# Minibinder mutations at the strand surface of an IS200-like transposase domain

A tryptophan, its broad indole ring projecting from a β-strand, is the landmark of this site on a transposase IS200-like domain-containing protein. Neighbouring strands carry valines and histidines, and the surrounding loops include an arginine and a tyrosine. All structures and effects described here came from a structural model and have not been verified by experiment.

Target sequence: MVENRRGNHTVTRLTVHVVWVTKYRYHVLKGEVQKRCRTLLIQICDSEDIRILKGVVSKDHVHMLLEYPPSKSLSDIVKRLKGRTSRLLQQEYPELEKRYWGKHLWAIGYGAWSTGNISEQMVAEYLEHHRPVSNNDVDTFMLE

Starting minibinder, 75 residues: QEVEILFPNIKDMSKESLIFMGIIAIKQYVKQNGISESKFKKFVKNLKKAFKKFKKSKKLKLIFDGDANVYLFEQ

Structure prediction before any mutation:
Amino acid sequence: MVENRRGNHTVTRLTVHVVWVTKYRYHVLKGEVQKRCRTLLIQICDSEDIRILKGVVSKDHVHMLLEYPPSKSLSDIVKRLKGRTSRLLQQEYPELEKRYWGKHLWAIGYGAWSTGNISEQMVAEYLEHHRPVSNNDVDTFMLE
Amino acid sequence: QEVEILFPNIKDMSKESLIFMGIIAIKQYVKQNGISESKFKKFVKNLKKAFKKFKKSKKLKLIFDGDANVYLFEQ
């Protein structure tokens, strides 16, 4: 028996930059709220088989380079990340809930762009030559 | 090389938020390609200029390249 047609059935993972901002651009992602936002994003990504290759939580926005399985849609991923963090952060921080009147933390919408071939190749080489990188790696997913 | 940024649902997004997210993408591109601060300022100037012509649409595509050319395409 000969198996000649194997090579192209491997599922490739997709990479994408995503960015979204706080509603009204309020500078609410600071101190403990900022740290907790990062923790929640990591937890959601871990549960969804999503890798954070690079990212930052800043005072008024989130930017991440995500690697994710092609069975998932980007819009669904972003919807879950934004929706769960908005709800949980406001439940845990009453001053945040008060400022947003218990409504959404994030502005509607997001931006997305690809890394390009060279950038993807550099990311793949980084992953290949590093010890297993968790989503909780502070050199990978930073606070600003 | 060109960078293409998609904004899939912009009907309730402010122009200021769109420009800000564009600036974040330009910062990433500039940092990755070792582009000078003076050229970064040109990117931002041209981004804001492109948004002066912006009209409401359902989707927006923002394209920029290494020469600081910036284009908006509405869909």

The binder's first strand ran alongside the target, with Val3 and Ile5 against target Trp113 and a backbone hydrogen bond from Leu6 to target Ala112. In the following loop, Phe7, Pro8 and Met13 met target Gly111, Tyr110 and Gly109, respectively. The first helix laid Phe20, Met21, Ile24, Ala25 and Gln28 across the rest of the site. Each mutant was made from, and compared with, the best design up to that point, called the working design.

## E4L and L6A

This pair was predicted to weaken binding. Position 4 of the binder's first strand only grazed target Ala112, Trp113 and Ser114 with either residue, and Ala6 kept the backbone hydrogen bond to Ala112. These contacts did not explain the decline, although alanine's lower preference for β-strands may have contributed.

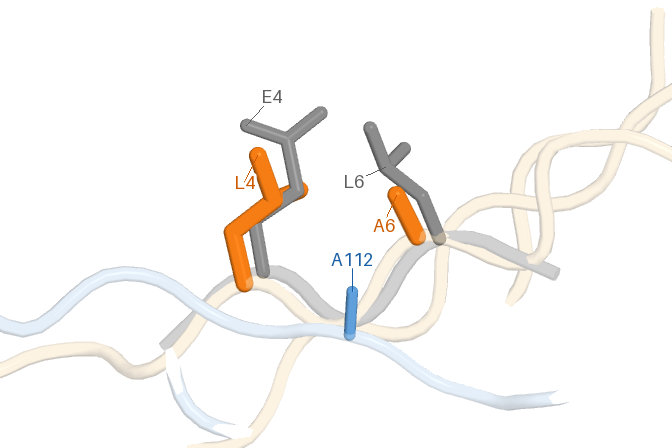
E4L and L6A near target Ala112, with old side chains in gray, new ones in orange and target residues in blue. Only one of the repeated predictions is pictured each time, with dashes for its possible hydrogen bonds; some don't hold up in repeat predictions, and the text doesn't count them.

## L6Q and M13W

Predicted binding was sharply reduced by L6Q with M13W. The model could not place this mutant reliably, so its contacts were unknown. A bulky indole may have fitted poorly where the loop's methionine had met target Gly109, but the polar substitution in the strand could also have been responsible.

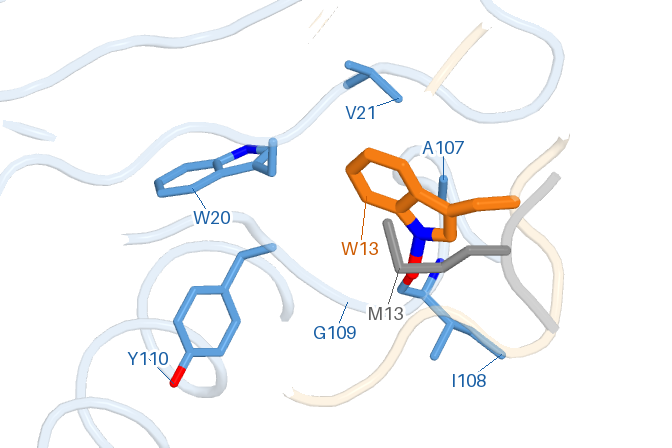
M13W beside target Trp20, Val21 and the Ala107 to Tyr110 loop.

## I5V

The I5V mutant was predicted to bind better. Valine rested against target Trp113 as isoleucine had, with one carbon fewer. Both are β-branched and suit a strand, so the smaller residue may simply have sat more comfortably beside the ring. This mutant became the working design.

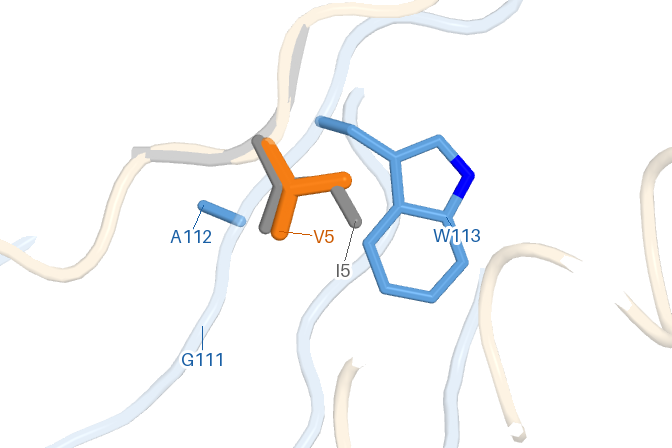
I5V with target Gly111, Ala112 and Trp113.

## Q32E

Q32E left predicted binding essentially unchanged. Gln32, in the binder's first helix, had brushed target Thr115, and glutamate brushed both Thr115 and His17. The new charge probably lay too far toward the rim to matter, and it was not kept.

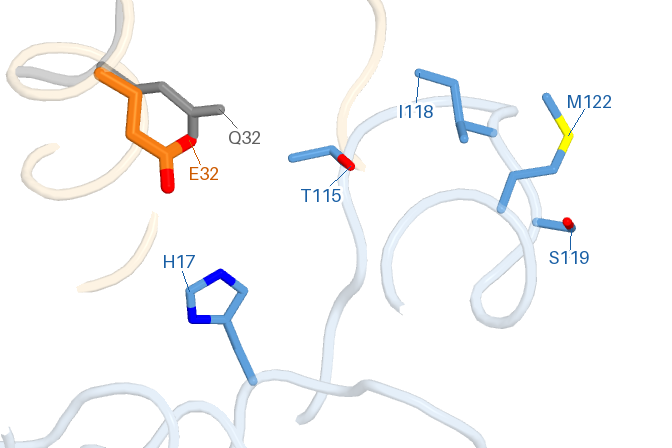
Q32E near target His17, Thr115 and Met122.

## F7H and D12N

Together, these loop mutations were expected to hurt binding badly. Binder Phe7 had covered target Gly111, and Asp12 had leaned on target Ile108, but the mutant had no dependable modelled position. Glycine leaves a flat patch of backbone open to a nonpolar ring, which polar histidine may have covered less well. The effect of removing the aspartate's charge could not be separated out.

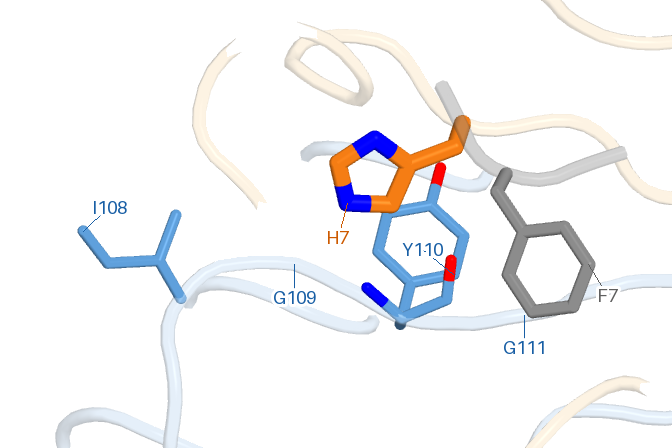
F7H beside the target stretch from Ile108 to Gly111.

## N9G

N9G was predicted to reduce affinity. Asparagine and glycine at this binder loop position both made only glancing contact with target Ile108 and Gly109, which left the loss unexplained.

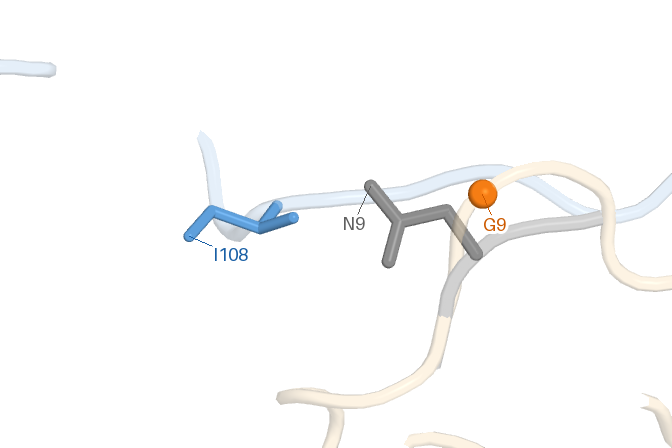
N9G near target Ile108.

## M13H and Q28N

This mutant was predicted to bind much worse. In the binder's loop, His13 traded methionine's contact with target Gly109 for a hydrogen bond to the backbone of Ile108. In the helix, the shorter Asn28 still reached target His63 but lost glutamine's contact with His17 and its hydrogen bond to Trp113. The new bond apparently did not make up for the lost reach and nonpolar coverage.

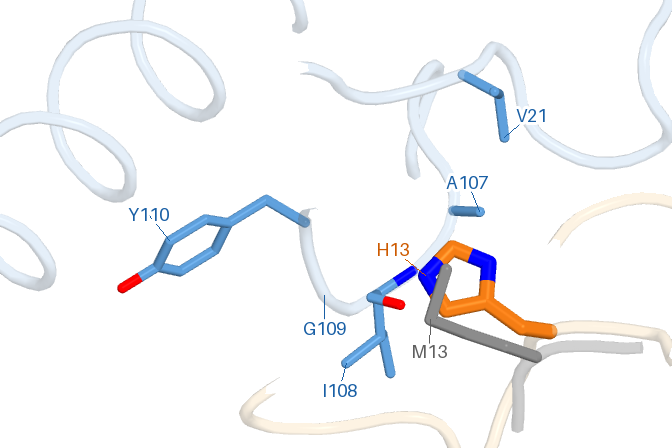
M13H with target Val21, Ile108, Gly109 and Tyr110.

## V5L

A large drop in affinity was predicted for V5L. Binder Val5 had touched only target Trp113, whereas leucine also reached Gly111 and Ala112, so wider contact did not mean a better fit. Leucine branches farther from the backbone than valine or isoleucine, and its forked end may have crowded the target strand.

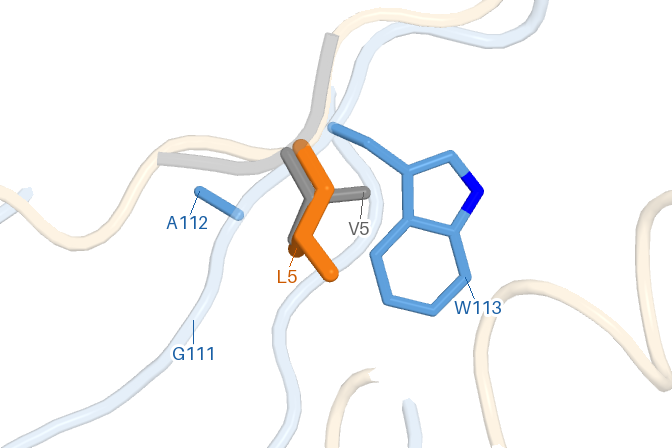
V5L against target Gly111, Ala112 and Trp113.

## F20T

F20T was expected to weaken binding. From the binder's first helix, phenylalanine had spanned target Val21, Arg25 and His61. Threonine retained only Arg25, to which it formed a hydrogen bond. One exposed polar bond was probably worth less than the surface the ring had buried.

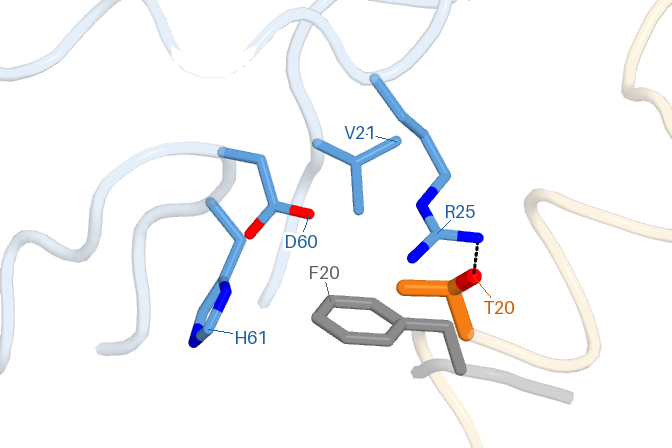
F20T among target Val21, Arg25, Asp60 and His61.

## F7H and I24Y

Combining F7H with I24Y was predicted to weaken binding greatly. Binder His7 no longer held the contact with target Gly111. In the helix, Tyr24 kept isoleucine's contacts with target Val19, His61 and His63, reached Trp113 and hydrogen-bonded to His63. However, the binder shifted: its Met21 gained target Trp20, while Val5 left Trp113 and Gln28 left His17. The larger tyrosine may have displaced the binder, though the loop mutation could have shared the blame.

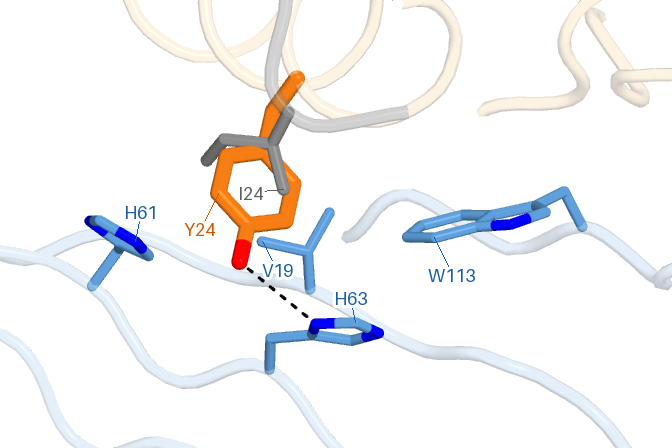
I24Y with target Val19, His61, His63 and Trp113.

## V5M and S17D

Combining V5M with S17D was predicted to strengthen binding. In the binder's strand, Met5 kept the contact with target Trp113 and extended to Gly111. Being unbranched and flexible, it may have settled where leucine could not. In the helix, Ser17 had only skimmed target Val21 and Arg25, whereas aspartate lay against Val21 and formed a salt bridge with the positively charged Arg25.

Binder Ile24 lost target His63, and Gln28 lost His17. Neither mutation was tested alone, so the gain belonged to the pair, and both were carried into the new working design.

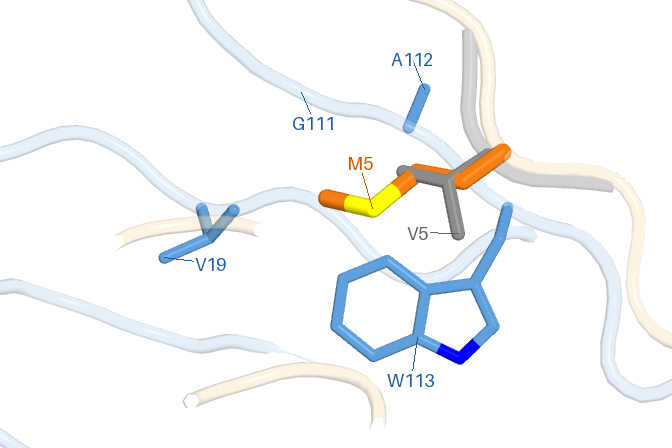
V5M with target Val19, Gly111, Ala112 and Trp113.

## N33E

Predicted binding stayed about the same with N33E, which was not adopted. Neither residue at this binder helix position made lasting contact with the target. Binder Asp17 lost both its Val21 contact and its Arg25 salt bridge, suggesting that these were not indispensable.

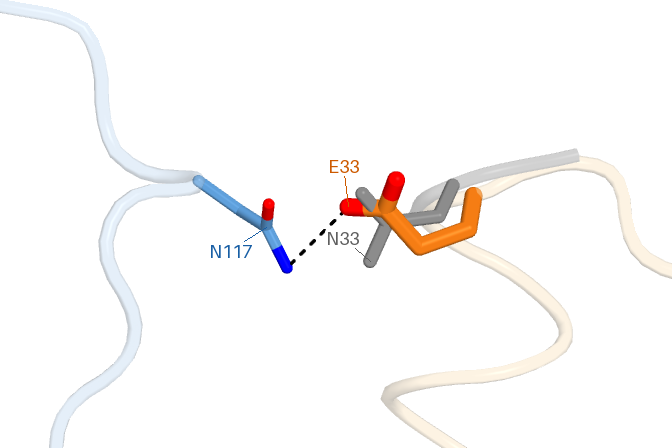
N33E near target Asn117.

## M5I and L60V

These mutations were expected to reduce affinity substantially. Binder Ile5 held target Trp113 but gave up methionine's reach to Gly111. Position 60, in the binder's second strand, had no persistent target contact with either residue, so any effect there was probably on the fold. Binder Gln28 regained target His17, while Asp17 lost its salt bridge. The decline fitted isoleucine's earlier showing against valine, but could not be assigned to M5I alone.

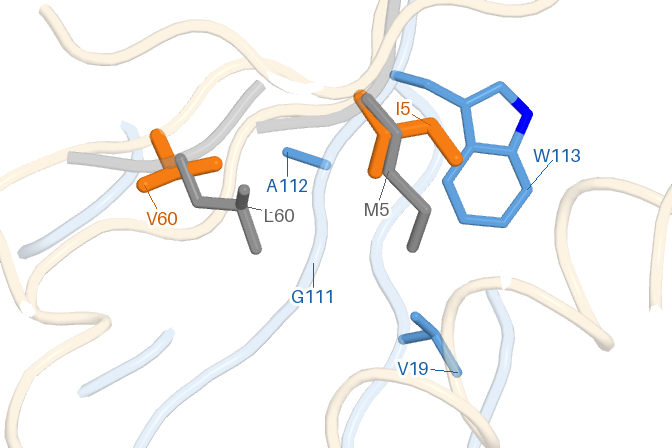
M5I and L60V, with target Val19, Gly111, Ala112 and Trp113.

## F7L

The F7L mutant was predicted to bind worse. Leucine still touched target Gly111, but probably covered it less well than a flat ring. Elsewhere, binder Asp12 lost target Ile108 and Asp17 lost Val21. Added contacts from binder Asp17, Ile24 and Gln28 to target Arg25, His63 and His17, respectively, did not compensate.

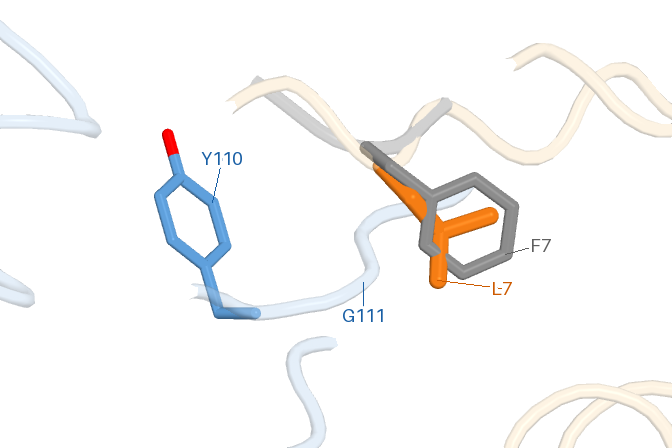
F7L over target Tyr110 and Gly111.

## Q32E and F43L

This pair made little difference to predicted binding and was not retained. Binder position 32 swapped a faint contact with target Asn117 for faint ones with His17 and Lys54. Position 43, in the second helix, stayed off the interface. The salt bridge from binder Asp17 again disappeared without an evident cost.

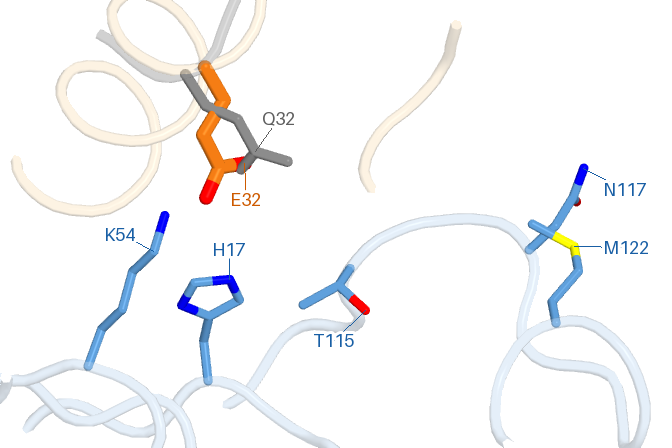
Q32E near target His17, Lys54, Thr115 and Asn117.

## M13L and Q28L

With leucine at both positions, predicted binding was roughly unchanged. Binder Leu13 kept target Gly109 but lost Tyr110, and Leu28 matched glutamine's contacts with His63 and Trp113. Binder Lys11 gained target Ile108, and Asp12 gained Ala107 and a salt bridge to Lys23, while Asp17 lost Val21 and Phe20 lost Asp60. The gains and losses may have cancelled, and the working design stayed as it was.

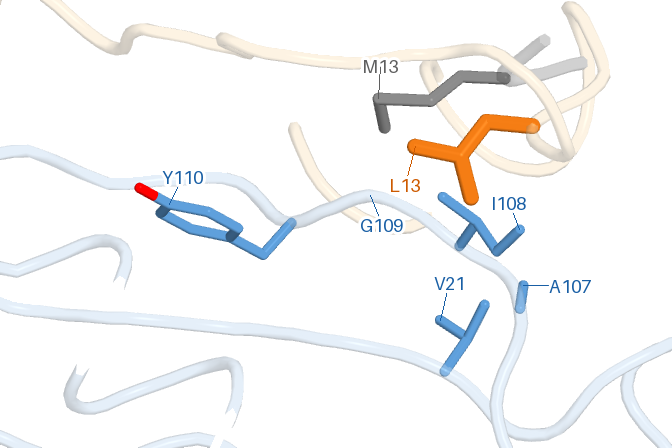
M13L beside target Val21, Ile108, Gly109 and Tyr110.

## D17L and A25G

Predicted binding fell steeply with these two helix mutations. Binder Leu17 touched target Val21 but could not pair with the charge of Arg25. Gly25 replaced alanine's nonpolar contact with target Trp113 by a backbone hydrogen bond. Binder Gln28 gained target His17, and Phe20 lost Asp60. Other mutants had shed the salt bridge harmlessly, so the missing methyl group or glycine's tendency to loosen helices may have contributed.

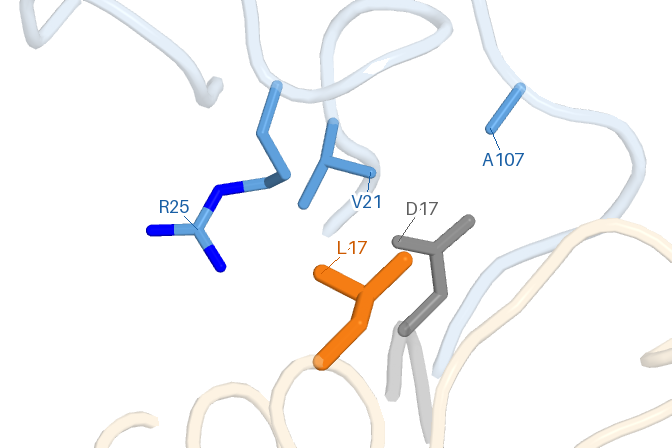
D17L with target Val21, Arg25 and Ala107.

## N9G with Met5 and Asp17 present

In this background, N9G was expected neither to help nor to hurt, and it was not kept. Binder Asn9 had grazed target Ser75, whereas glycine grazed Ile108 and Gly109. Binder Pro8 gained a backbone hydrogen bond with target Tyr110 as Phe7 lost Gly111. The contrast with the earlier N9G mutant suggested that the effect depended on the surrounding sequence.

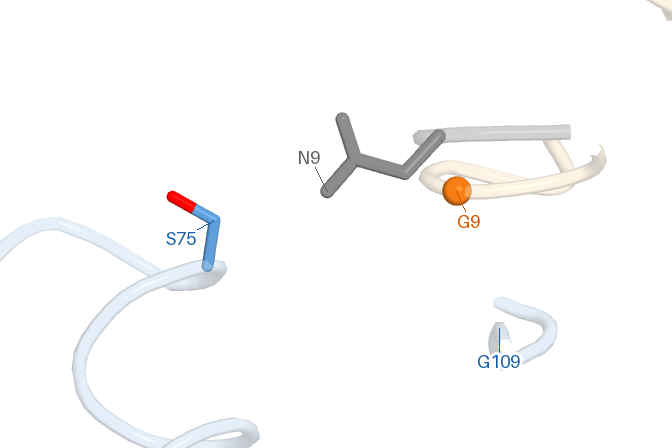
N9G near target Ser75 and Gly109.

## F7D

F7D was predicted to weaken binding severely. Aspartate left target Gly111 for Ile108, and the strand pairing slipped: binder Glu4 took over the backbone bond to target Ala112, while Leu6 bonded to and rested on Tyr110. Binder Met5 lost target Trp113, and Asp12 lost Ile108. The phenylalanine ring had probably helped hold the strand in register, which a small charged residue could not do.

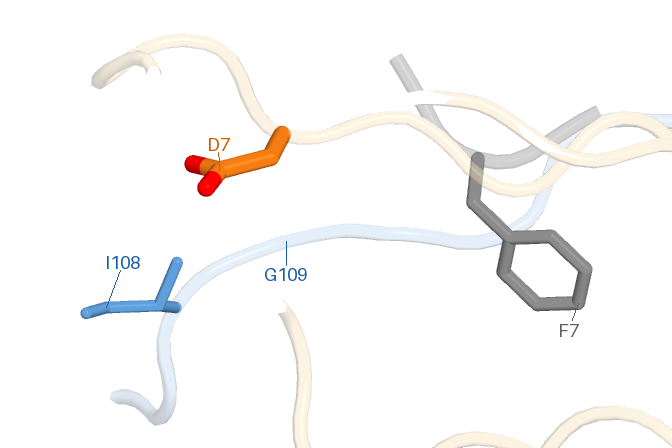
F7D near target Ile108 and Gly109, with the old binder superposed on the new pose.

## The resulting design

The best design overall was the one from V5M and S17D, which differed from the start by I5M and S17D. It was predicted to bind far better than the starting minibinder, with a confidently modelled interface.

Final sequence: QEVEMLFPNIKDMSKEDLIFMGIIAIKQYVKQNGISESKFKKFVKNLKKAFKKFKKSKKLKLIFDGDANVYLFEQ

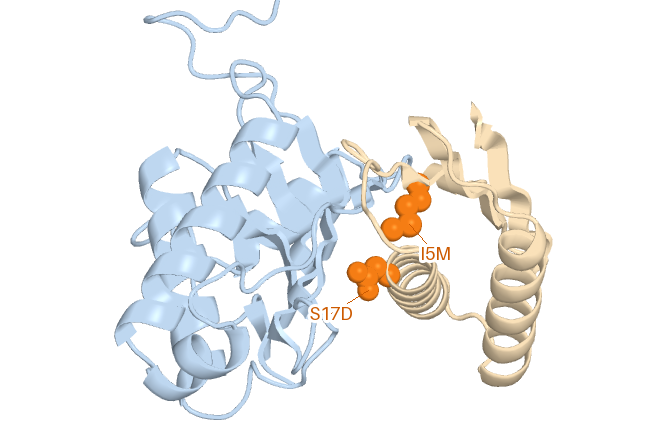
The final complex, with the target in pale blue, the binder in pale orange and side chains that differ from the start as orange spheres.

## What the predictions favored at this site

The predictions favored a binder strand paired with target Ala112 through the backbone of Leu6, with nonpolar Val3, Met5 and Ala25 around target Trp113. Shape mattered at binder position 5, where valine outperformed isoleucine and leucine, and methionine did well alongside Asp17. That aspartate complemented target Arg25, although its salt bridge came and went.

Phenylalanine was preferred at binder position 7, over target Gly111, and at position 20, across target Val21, Arg25 and His61. Met21 and Ile24 supplied nonpolar cover for target Val19. Binder positions 13 and 28 tolerated leucine together, while the peripheral positions 32 and 33 gained nothing from a negative charge.

The clearest things to avoid were leucine at position 5 and a smaller or polar replacement for Phe7 or Phe20. Histidine or tryptophan at 13, tyrosine at 24, glycine at 25 and asparagine at 28 were also suspect, though each was seen only in a double mutant. Across these mutants, a new hydrogen bond did not offset the loss of well-fitted nonpolar contact.